Target, a bacterial DUF1844 domain-containing protein: MKKDSRPFDSAQGRPEAGDPRPKEPKLPPVDFTTFILSLASSVQVHLGLIANPATGKPEKNLELAKQTIDLLGLMEEKTKGNLTSDEGQILQHILHDLRIQFVEAKQ

Starting binder, a nanobody (VHH) numbered sequentially along its chain: QVQLQESGGGLVQAGGSLRLSCAASGSIGDDDPMGWYRQAPGKQREFVAISFEQVKQEAGSVKGRFTISRDNAKNTVYLQMNSLEPEDTAVYYCNVRINGVEYWGQGTQVTVSA

Structure prediction before any mutation:
């Protein structure tokens, strides 16, 4: 009897775009440093420091900025003692600067 | 396979400036973090600066003196180092992260004399 499972069909429909063939969408990397940088980028969008990708305009959402900063703080606490020196330093400096930027954006 | 080429290191007096460059071969996007690390003799490697999309972060010990910048058209990251001090003497390494894989350059020596 053949195996009772079929291979998962991983072939996704490939988008067609103009003359130059587009690069396939990049999946998010599975590493902590890039993940916290992605969250920091989101905070800066919500602080109005960089343009909102959906609207192309700087727009503040201070409640979401604070929530995301608090998530980074929670991650710092929950990962205490389990980060590499590089990861810990990057996260510490990011949080420090984002908290300052948040206070400035409130004014 | 990505190759990284650092340049711009050298000997400089304290208070001086240097600009490091790191050019990447192949396709590097804004969503691929690029950064600088340094290692002084007898010390562990330490983080200096990283660039990812619009995020730029420097280590506290160099903040205000060092500035990271990026030229996407050239797949190049820069480190502008001002007000250099003897404790900045180290080999400076460029790094890029692509799909969770790190690539490192060979390093460039920076020596700051008193």
């Amino acid at each position: 009897m053949k195996k009772d499972s079929r291979p998962f069909d991983s072939a996704q429909g490939r988008p067609e775009a103009g003359d130059p063939r587009p690069k396939e969408p990049k999946l998010p990397p599975v590493d902590f440093t890039t993940f916290i940088l992605s969250l920091a980028s989101s905070v800066q969008v919500h602080l109005g420091l960089i343009a909102n990708p959906a609207t192309g305009k700087p727009e503040k959402n201070l409640e979401l900025a604070k929530q995301t900063i608090d998530l980074l703080g929670l991650m710092e606490e929950k990962t205490k003692g389990n980060l590499t020196s590089d990861e810990g330093q990057i996260l510490q400096h990011i949080l420090h600067d984002l908290r300052i930027q948040f206070v400035e954006a409130k004014q | 396979q990505v190759q990284l080429q650092e340049s711009g290191g050298g000997l400089v007096q304290a208070g001086g400036s240097l600009r490091l460059s790191c050019a990447a071969s192949g396709s590097i996007g804004d969503d691929d973090p690029m950064g600088w690390y340094r290692q002084a003799p007898g010390k562990q490697r330490e983080f200096v600066a990283i660039s990812f999309e619009q995020v730029k972060q420097e280590a506290g010990s160099v903040k205000g003196r060092f500035t990271i910048s990026r030229d996407n058209a050239k797949n190049t990251v820069y480190l502008q180092m001002n007000s250099l001090e003897p404790e900045d003497t180290a080999v400076y390494y460029c790094n890029v992260r692509i799909n969770g894989v790190e690539y490192w350059g060979q390093g460039t020596q920076v020596t700051v004399s008193a």

Every structure and outcome here is computed rather than measured, with each effect drawn from a comparison of predicted interfaces.

## Mutant 1: N99F

N99, in the binder's CDR3, only grazes the target's K26 and L27. Does the N99F variant hold on to the target more tightly?

Prediction: Seemingly not; its modelled grip loosens sharply. The binder can no longer be placed reliably, so there are no new contacts to read. A large, nonpolar ring may be a poor fit at this edge of the interface.

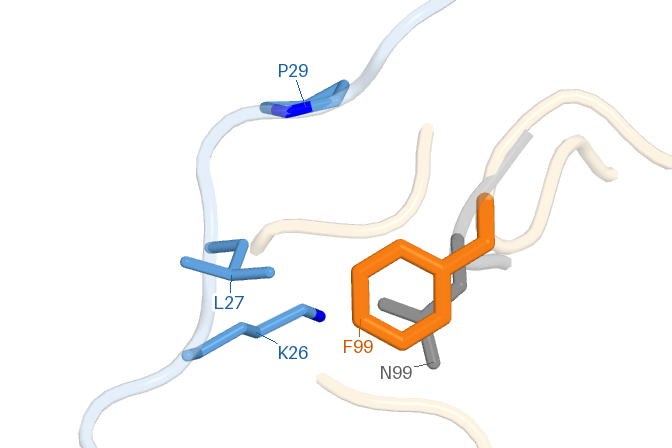
N99F near the target's K26, L27 and P29, with the old side chain in gray, the new one in orange and target residues in blue. Each close-up shows one of several predicted models, with close polar atoms joined by dashes; the description keeps to bonds found in a majority of the models.

## Mutant 2: Q57Y

Q57, in the binder's CDR2, rests against the target's H93 and I94 and hydrogen-bonds to D97 and the backbone of H93. Does Q57Y leave binding unchanged?

Prediction: Yes, computed binding is about the same. Y57 gives up both hydrogen bonds but adds the target's L37 and A40 to its packing partners. Elsewhere, binder R45 and F47 gain backbone hydrogen bonds to target Q89, while the salt bridge from binder D32 to target K26 is among the losses. These changes probably cancel, and the starting design stays.

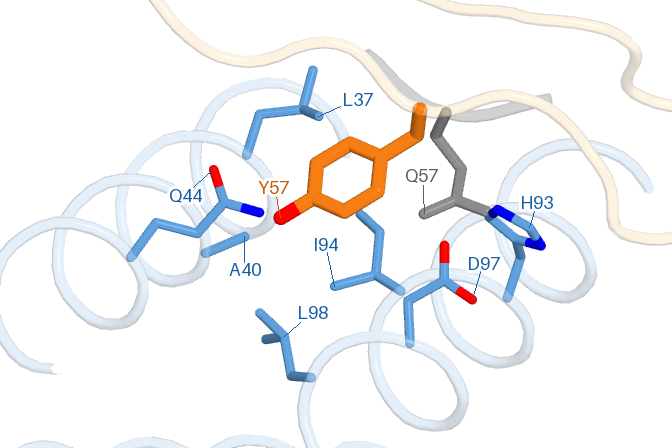
Q57Y among the target's L37, A40, H93, I94 and D97.

## Mutant 3: R97N

In CDR3, binder R97 forms a salt bridge with the target's D31 and lies against T33. Does the R97N variant enhance binding to the target?

Prediction: No, it greatly reduces expected binding, and no dependable binding position emerges. Asparagine is short and neutral, and may be unable to replace either the polar link to D31 or the packing on T33.

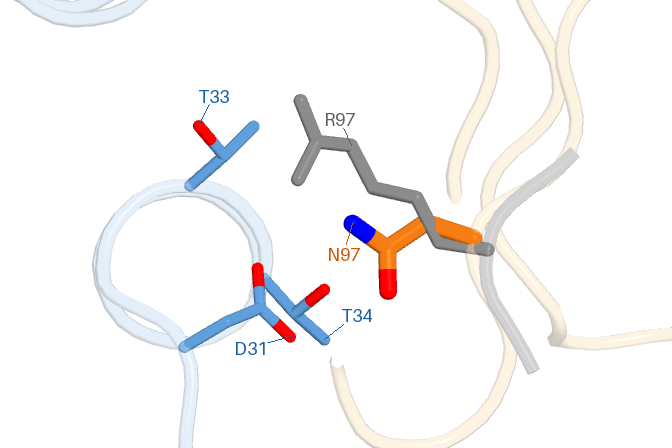
R97N laid onto the earlier pose, beside the target's D31, T33 and T34.

## Mutant 4: Q57F

Binder Q57 still contacts the target's H93 and I94, with hydrogen bonds to D97 and the H93 backbone. Does the Q57F variant hold on to the target more tightly?

Prediction: Seemingly yes, its modelled grip tightens. F57 nestles among the target's L37, A40, I94, D97 and L98, a largely nonpolar patch that probably suits a plain aromatic ring. The binder's D31 and D32 lose their salt bridges to target K26, yet the design improves. The backbone hydrogen bonds to target Q89 appear as they did with tyrosine, so they are unlikely to explain the gain alone. Q57F is carried forward in the best design so far.

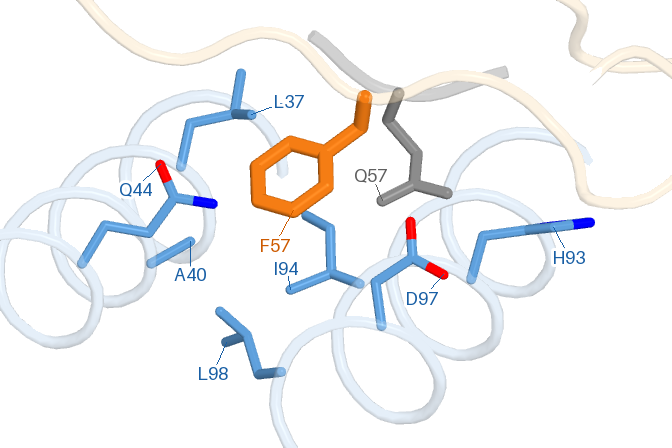
Q57F among the target's L37, A40, I94, D97 and L98.

## Mutant 5: Q54I

Q54, in the binder's CDR2, leans on I50 in a loop of the target. Does Q54I leave binding unchanged?

Prediction: No, computed binding goes down. I54 meets the same target residue, so the contacts do not explain the drop. A nonpolar neighbour is evidently no guarantee that a more nonpolar side chain will help.

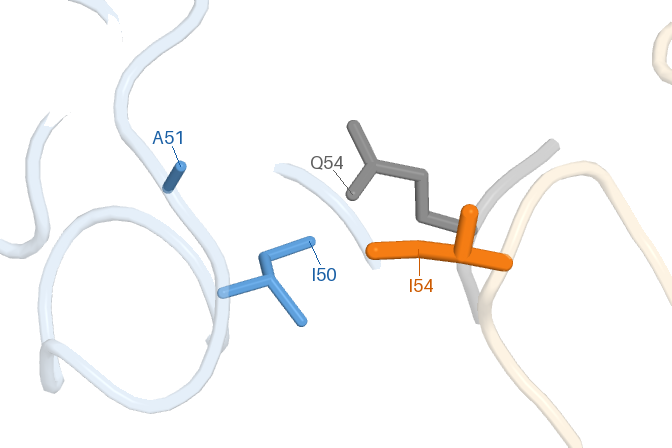
Q54I beside the target's I50 and A51.

## Mutant 6: G100F

G100, in the binder's CDR3, makes only glancing contact with the target's P29 and D31. Does the G100F variant enhance binding to the target?

Prediction: No, it reduces expected binding. F100 presses against target D31, and a charged carboxylate is a poor partner for a nonpolar ring. The loop may also need the backbone freedom that glycine allows.

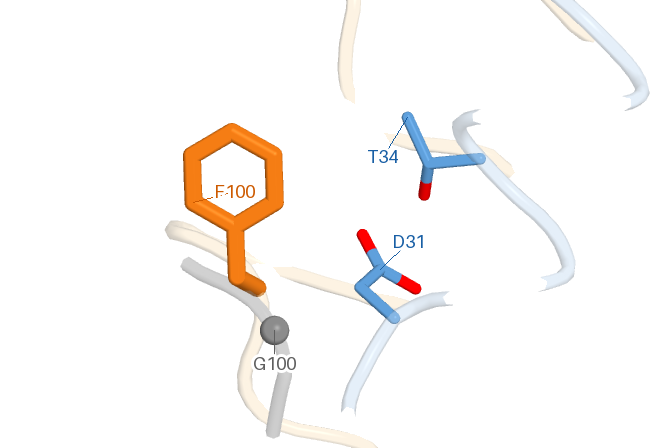
G100F near the target's D31 and T34, with the old binder laid onto the new pose.

## Mutant 7: F57L

Binder F57 sits among the target's L37, A40, I94, D97 and L98. Does the F57L variant hold on to the target more tightly?

Prediction: Seemingly not; its modelled grip loosens. L57 keeps I94 and D97 and picks up H93, but no longer reaches L37, A40 or L98. Being nonpolar seems insufficient here: the side chain probably needs the length and breadth of a ring to span the patch.

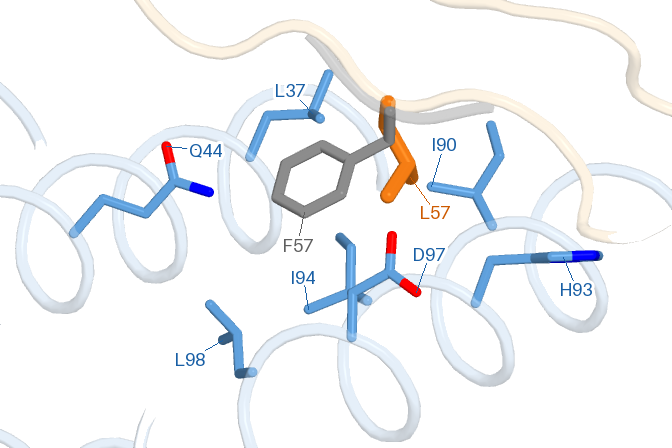
F57L among the target's L37, H93, I94, D97 and L98.

## Mutant 8: R97H

Binder R97 pairs its positive charge with the target's D31 and also touches T33. Does R97H leave binding unchanged?

Prediction: No, computed binding goes up. H97 trades the salt bridge for a hydrogen bond to target D31 and lies against both D31 and T33. A full positive charge thus seems unnecessary. The compact ring probably combines hydrogen bonding and packing in a way that asparagine cannot. R97H joins Q57F in the best design so far.

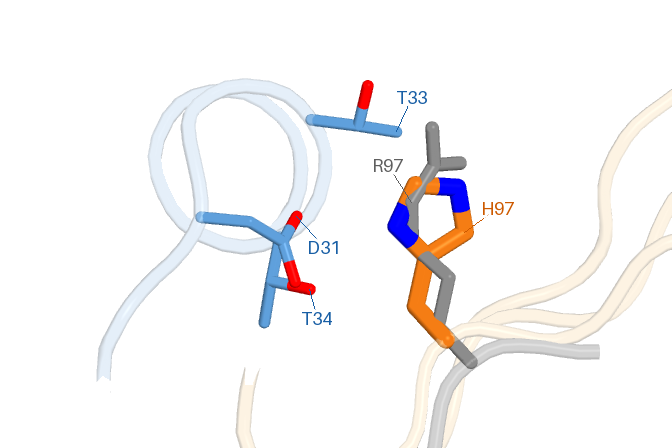
R97H beside the target's D31, T33 and T34.

## Mutant 9: V55I

V55, in the binder's CDR2, rests on the target's helical residues S41 and Q44. Does the V55I variant enhance binding to the target?

Prediction: No, expected binding is essentially unaltered. I55 keeps both partners and extends to the target's L37 and A40. There is room for the extra carbon, but it may add little because binder F57 already covers those two residues. Valine stays.

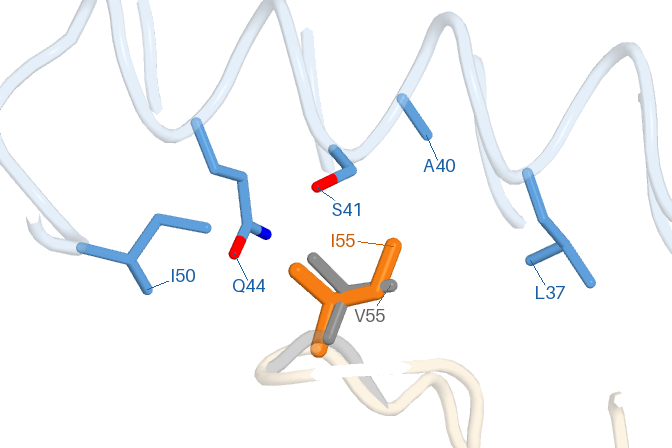
V55I against the target's L37, A40, S41 and Q44.

## Mutant 10: E53A

In the best design so far, E53 of the binder's CDR2 just brushes the target's S41. Does the E53A variant hold on to the target more tightly?

Prediction: Seemingly not; its modelled grip is far looser. The binder adopts a different pose, with A53 only faintly touching the target's Q44, D97 and Q101. The slight original contact does not account for so large an effect. Glutamate may help shape CDR2, or its charge may discourage other orientations.

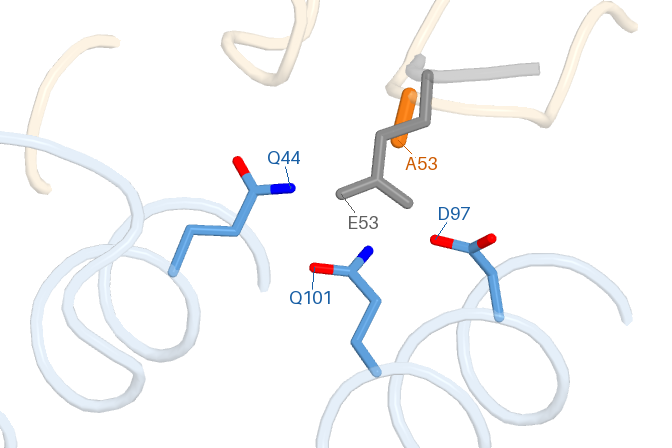
E53A near the target's Q44, D97 and Q101, with the old binder laid onto the new pose.

## Mutant 11: N99F

With Q57F/R97H in place, binder N99 lightly touches the target's P28 and P29. Does N99F leave binding unchanged in this setting?

Prediction: No, computed binding goes down. F99 contacts target R21, away from the helices that make up most of the site. Binder E102 no longer sits close to the like-charged target D86, but that relief does not rescue the mutant. The ring seems to find no useful pocket in either setting.

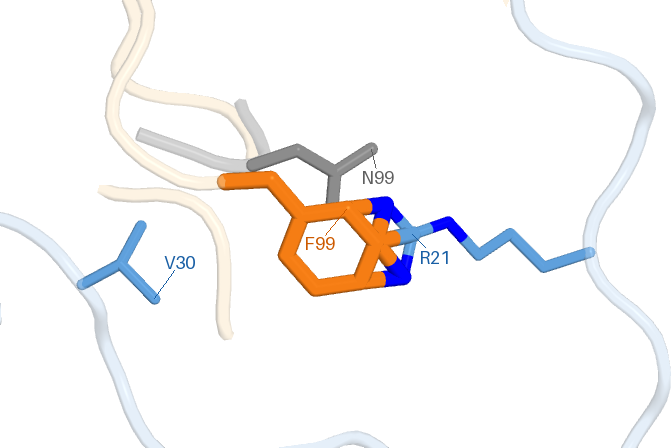
N99F near the target's R21 and V30, with the old binder laid onto the new pose.

## Mutant 12: N99I

Binder N99 skims the target's loop at P28 and P29. Does the N99I variant enhance binding to the target?

Prediction: No, it reduces expected binding. I99 makes no consistent contact with the target. Like phenylalanine, it probably adds nonpolar surface with little to bury it against.

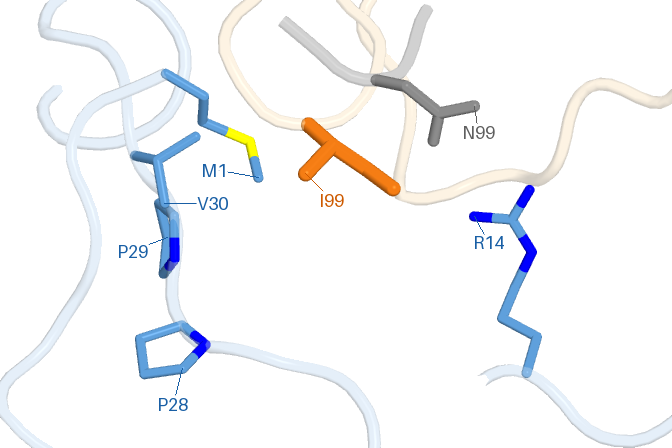
N99I with the target's P28, P29 and V30.

## Mutant 13: N99R

The small, polar N99 of the binder has only marginal contact with target P28 and P29. Does the N99R variant hold on to the target more tightly?

Prediction: Seemingly not; its modelled grip stays similar. R99 merely grazes the target's V30. Since a long, charged side chain is tolerated where two nonpolar ones are not, the position is probably exposed to water and sensitive to polarity more than size. Asparagine stays.

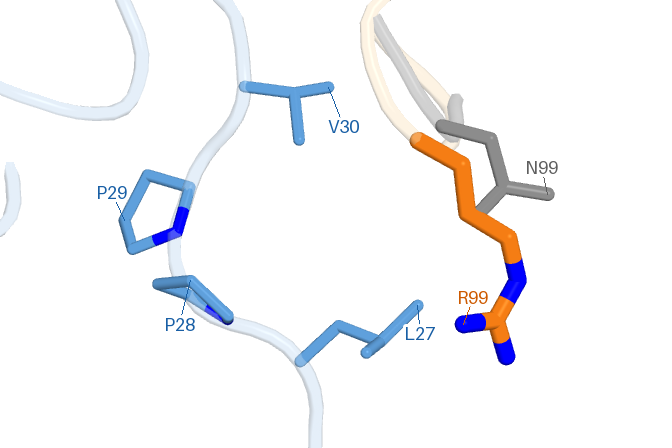
N99R beside the target's L27, P28, P29 and V30.

## Mutant 14: V55R

Binder V55 lies against the target's S41 and Q44. Does V55R leave binding unchanged?

Prediction: No, computed binding goes down steeply. The binder shifts, and R55 contacts the target's H93 and D97, forming a salt bridge with the latter. Meanwhile binder Y37 loses target I90, binder Q54 loses target I50, and binder F57 loses target L98. A site that accepts valine or isoleucine probably cannot house a long, charged chain, and the salt bridge does not repay the lost packing.

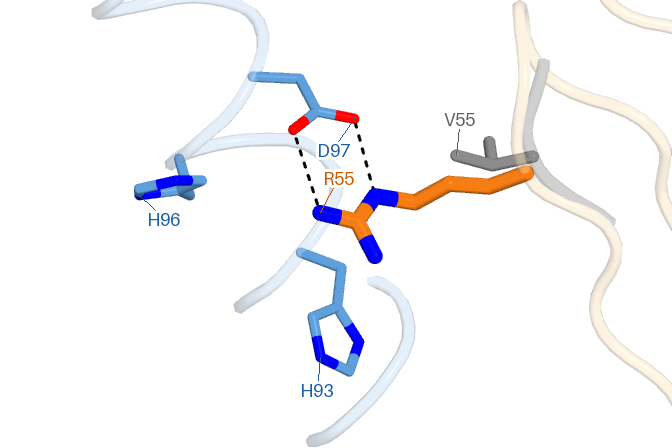
V55R near the target's H93, H96 and D97, with the old binder laid onto the new pose.

## Mutant 15: F57T

The ring of binder F57 spans the target's L37, A40, I94, D97 and L98. Does the F57T variant enhance binding to the target?

Prediction: No, it greatly reduces expected binding, and the binder's placement becomes uncertain. Threonine is probably too short either to fill the patch as phenylalanine does or to make the hydrogen bonds of the original glutamine.

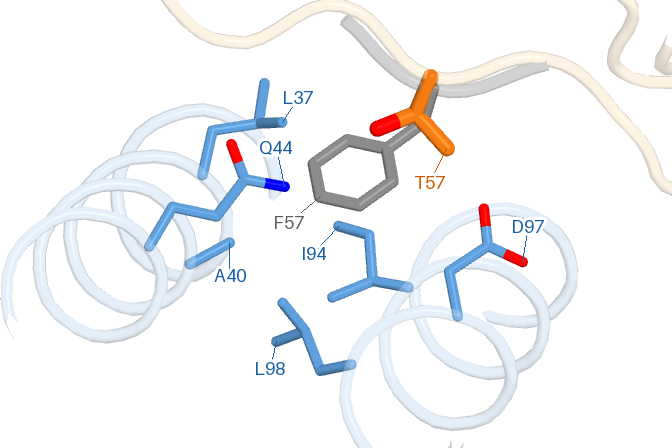
F57T laid onto the earlier pose, among the target's L37, A40, I94, D97 and L98.

## Mutant 16: I50L

The binder's own I50, in CDR2, sits against the target's L37. Does the I50L variant hold on to the target more tightly?

Prediction: Seemingly not; its modelled grip loosens greatly. L50 keeps L37 and adds target I90, but the binder shifts, separating its F47 from target Q89 and its A59 from target H93. Leucine and isoleucine are the same size, which suggests that the position of the branch matters for seating the binder.

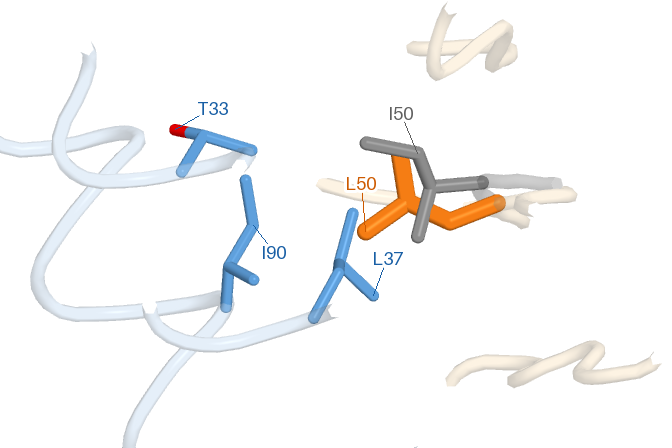
Binder I50L beside the target's T33, L37 and I90.

## Mutant 17: F57Y

Binder F57 contacts the target's L37, A40, I94, D97 and L98. Does F57Y, which adds a single hydroxyl, leave binding unchanged?

Prediction: No, computed binding goes down. Y57 retains L37, A40 and I94 but loses D97 and L98, and a new hydrogen bond from binder Q44 to target S85 does not compensate. The hydroxyl may keep the ring from settling fully into the patch, which also fits Q57Y bringing no gain.

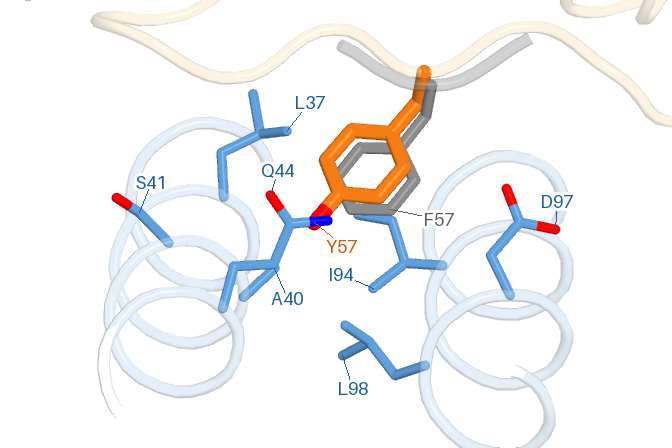
F57Y among the target's L37, A40, I94, D97 and L98.

## Mutant 18: E53S

Binder E53 has only a faint contact with the target's S41. Does the E53S variant enhance binding to the target?

Prediction: No, it greatly reduces expected binding. S53 hydrogen-bonds to the target's D97 and Q101, but with the binder in a different pose. Alanine also changes the pose, so glutamate's length or charge probably helps maintain the orientation, although its direct contacts do not show how.

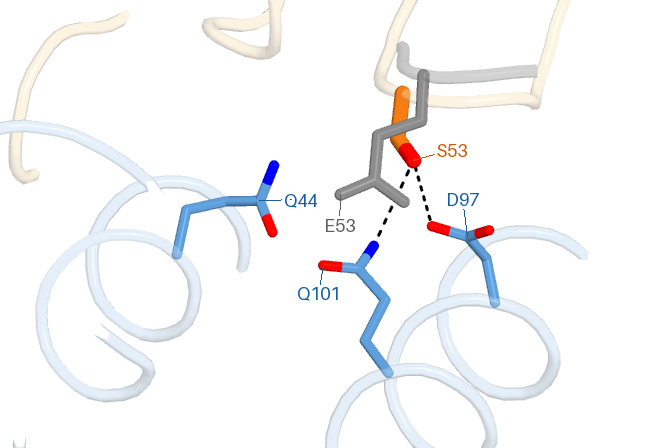
E53S near the target's Q44, D97 and Q101, with the old binder laid onto the new pose.

## Mutant 19: I50M

Binder I50 rests on L37 of the target. Does the I50M variant hold on to the target more tightly?

Prediction: Seemingly not; its modelled grip loosens. M50 touches the target's L37 and I90, and binder Q44 gains a hydrogen bond to target S85, but binder Y37 loses its contact with I90. Both leucine and methionine reach I90 while other contacts give way, so isoleucine's shape probably fits best among its neighbours.

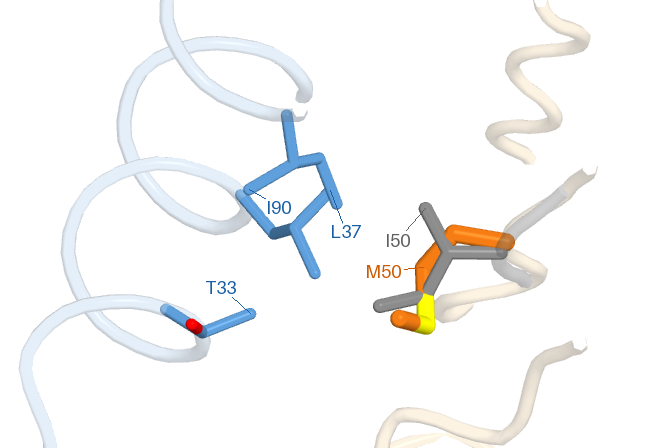
Binder I50M beside the target's T33, L37 and I90.

## What the target wants

The best design overall is Q57F/R97H, with a confidently modelled interface and far better predicted binding than the starting design.

Final sequence: QVQLQESGGGLVQAGGSLRLSCAASGSIGDDDPMGWYRQAPGKQREFVAISFEQVKFEAGSVKGRFTISRDNAKNTVYLQMNSLEPEDTAVYYCNVHINGVEYWGQGTQVTVSA

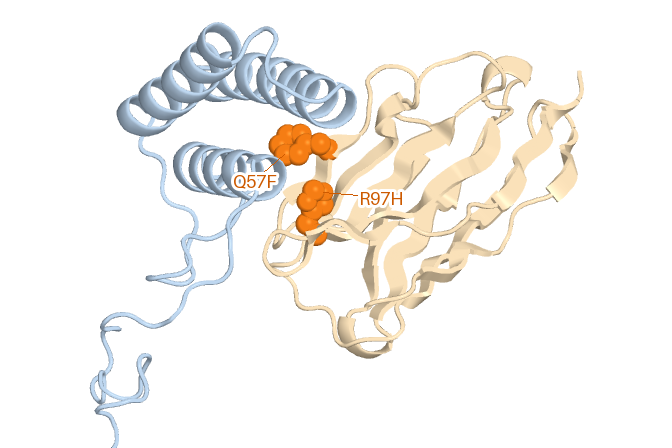
The whole final complex, with the target in pale blue, the binder in pale orange and the Q57F/R97H side chains as orange spheres.

The predictions favor a binder that covers the target's helical surface with closely fitted side chains. At binder position 57 they favor phenylalanine, spanning the patch formed by target L37, A40, I94 and L98; tyrosine, leucine, threonine and glutamine all do less well. At binder position 97 they favor histidine, which hydrogen-bonds to target D31 and packs against T33. Binder position 50 prefers isoleucine against target L37, and position 55 a compact, branched side chain, either valine or isoleucine.

Several untested binder residues also carry the modelled interface. P33 and F52 cover target T34 and L37, while Y37, F47 and A59 together cover target I90 and H93. R45 and K63 form salt bridges with target D86 and D97, respectively.

At the margins, the predictions favor keeping binder E53, Q54 and G100, and a polar residue at position 99. They argue against adding nonpolar bulk at 99 or 100, shortening E53, or placing arginine at 55. Above all, they give no reward for a new contact, even a salt bridge or hydrogen bond, that comes with moving the binder off its fitted position.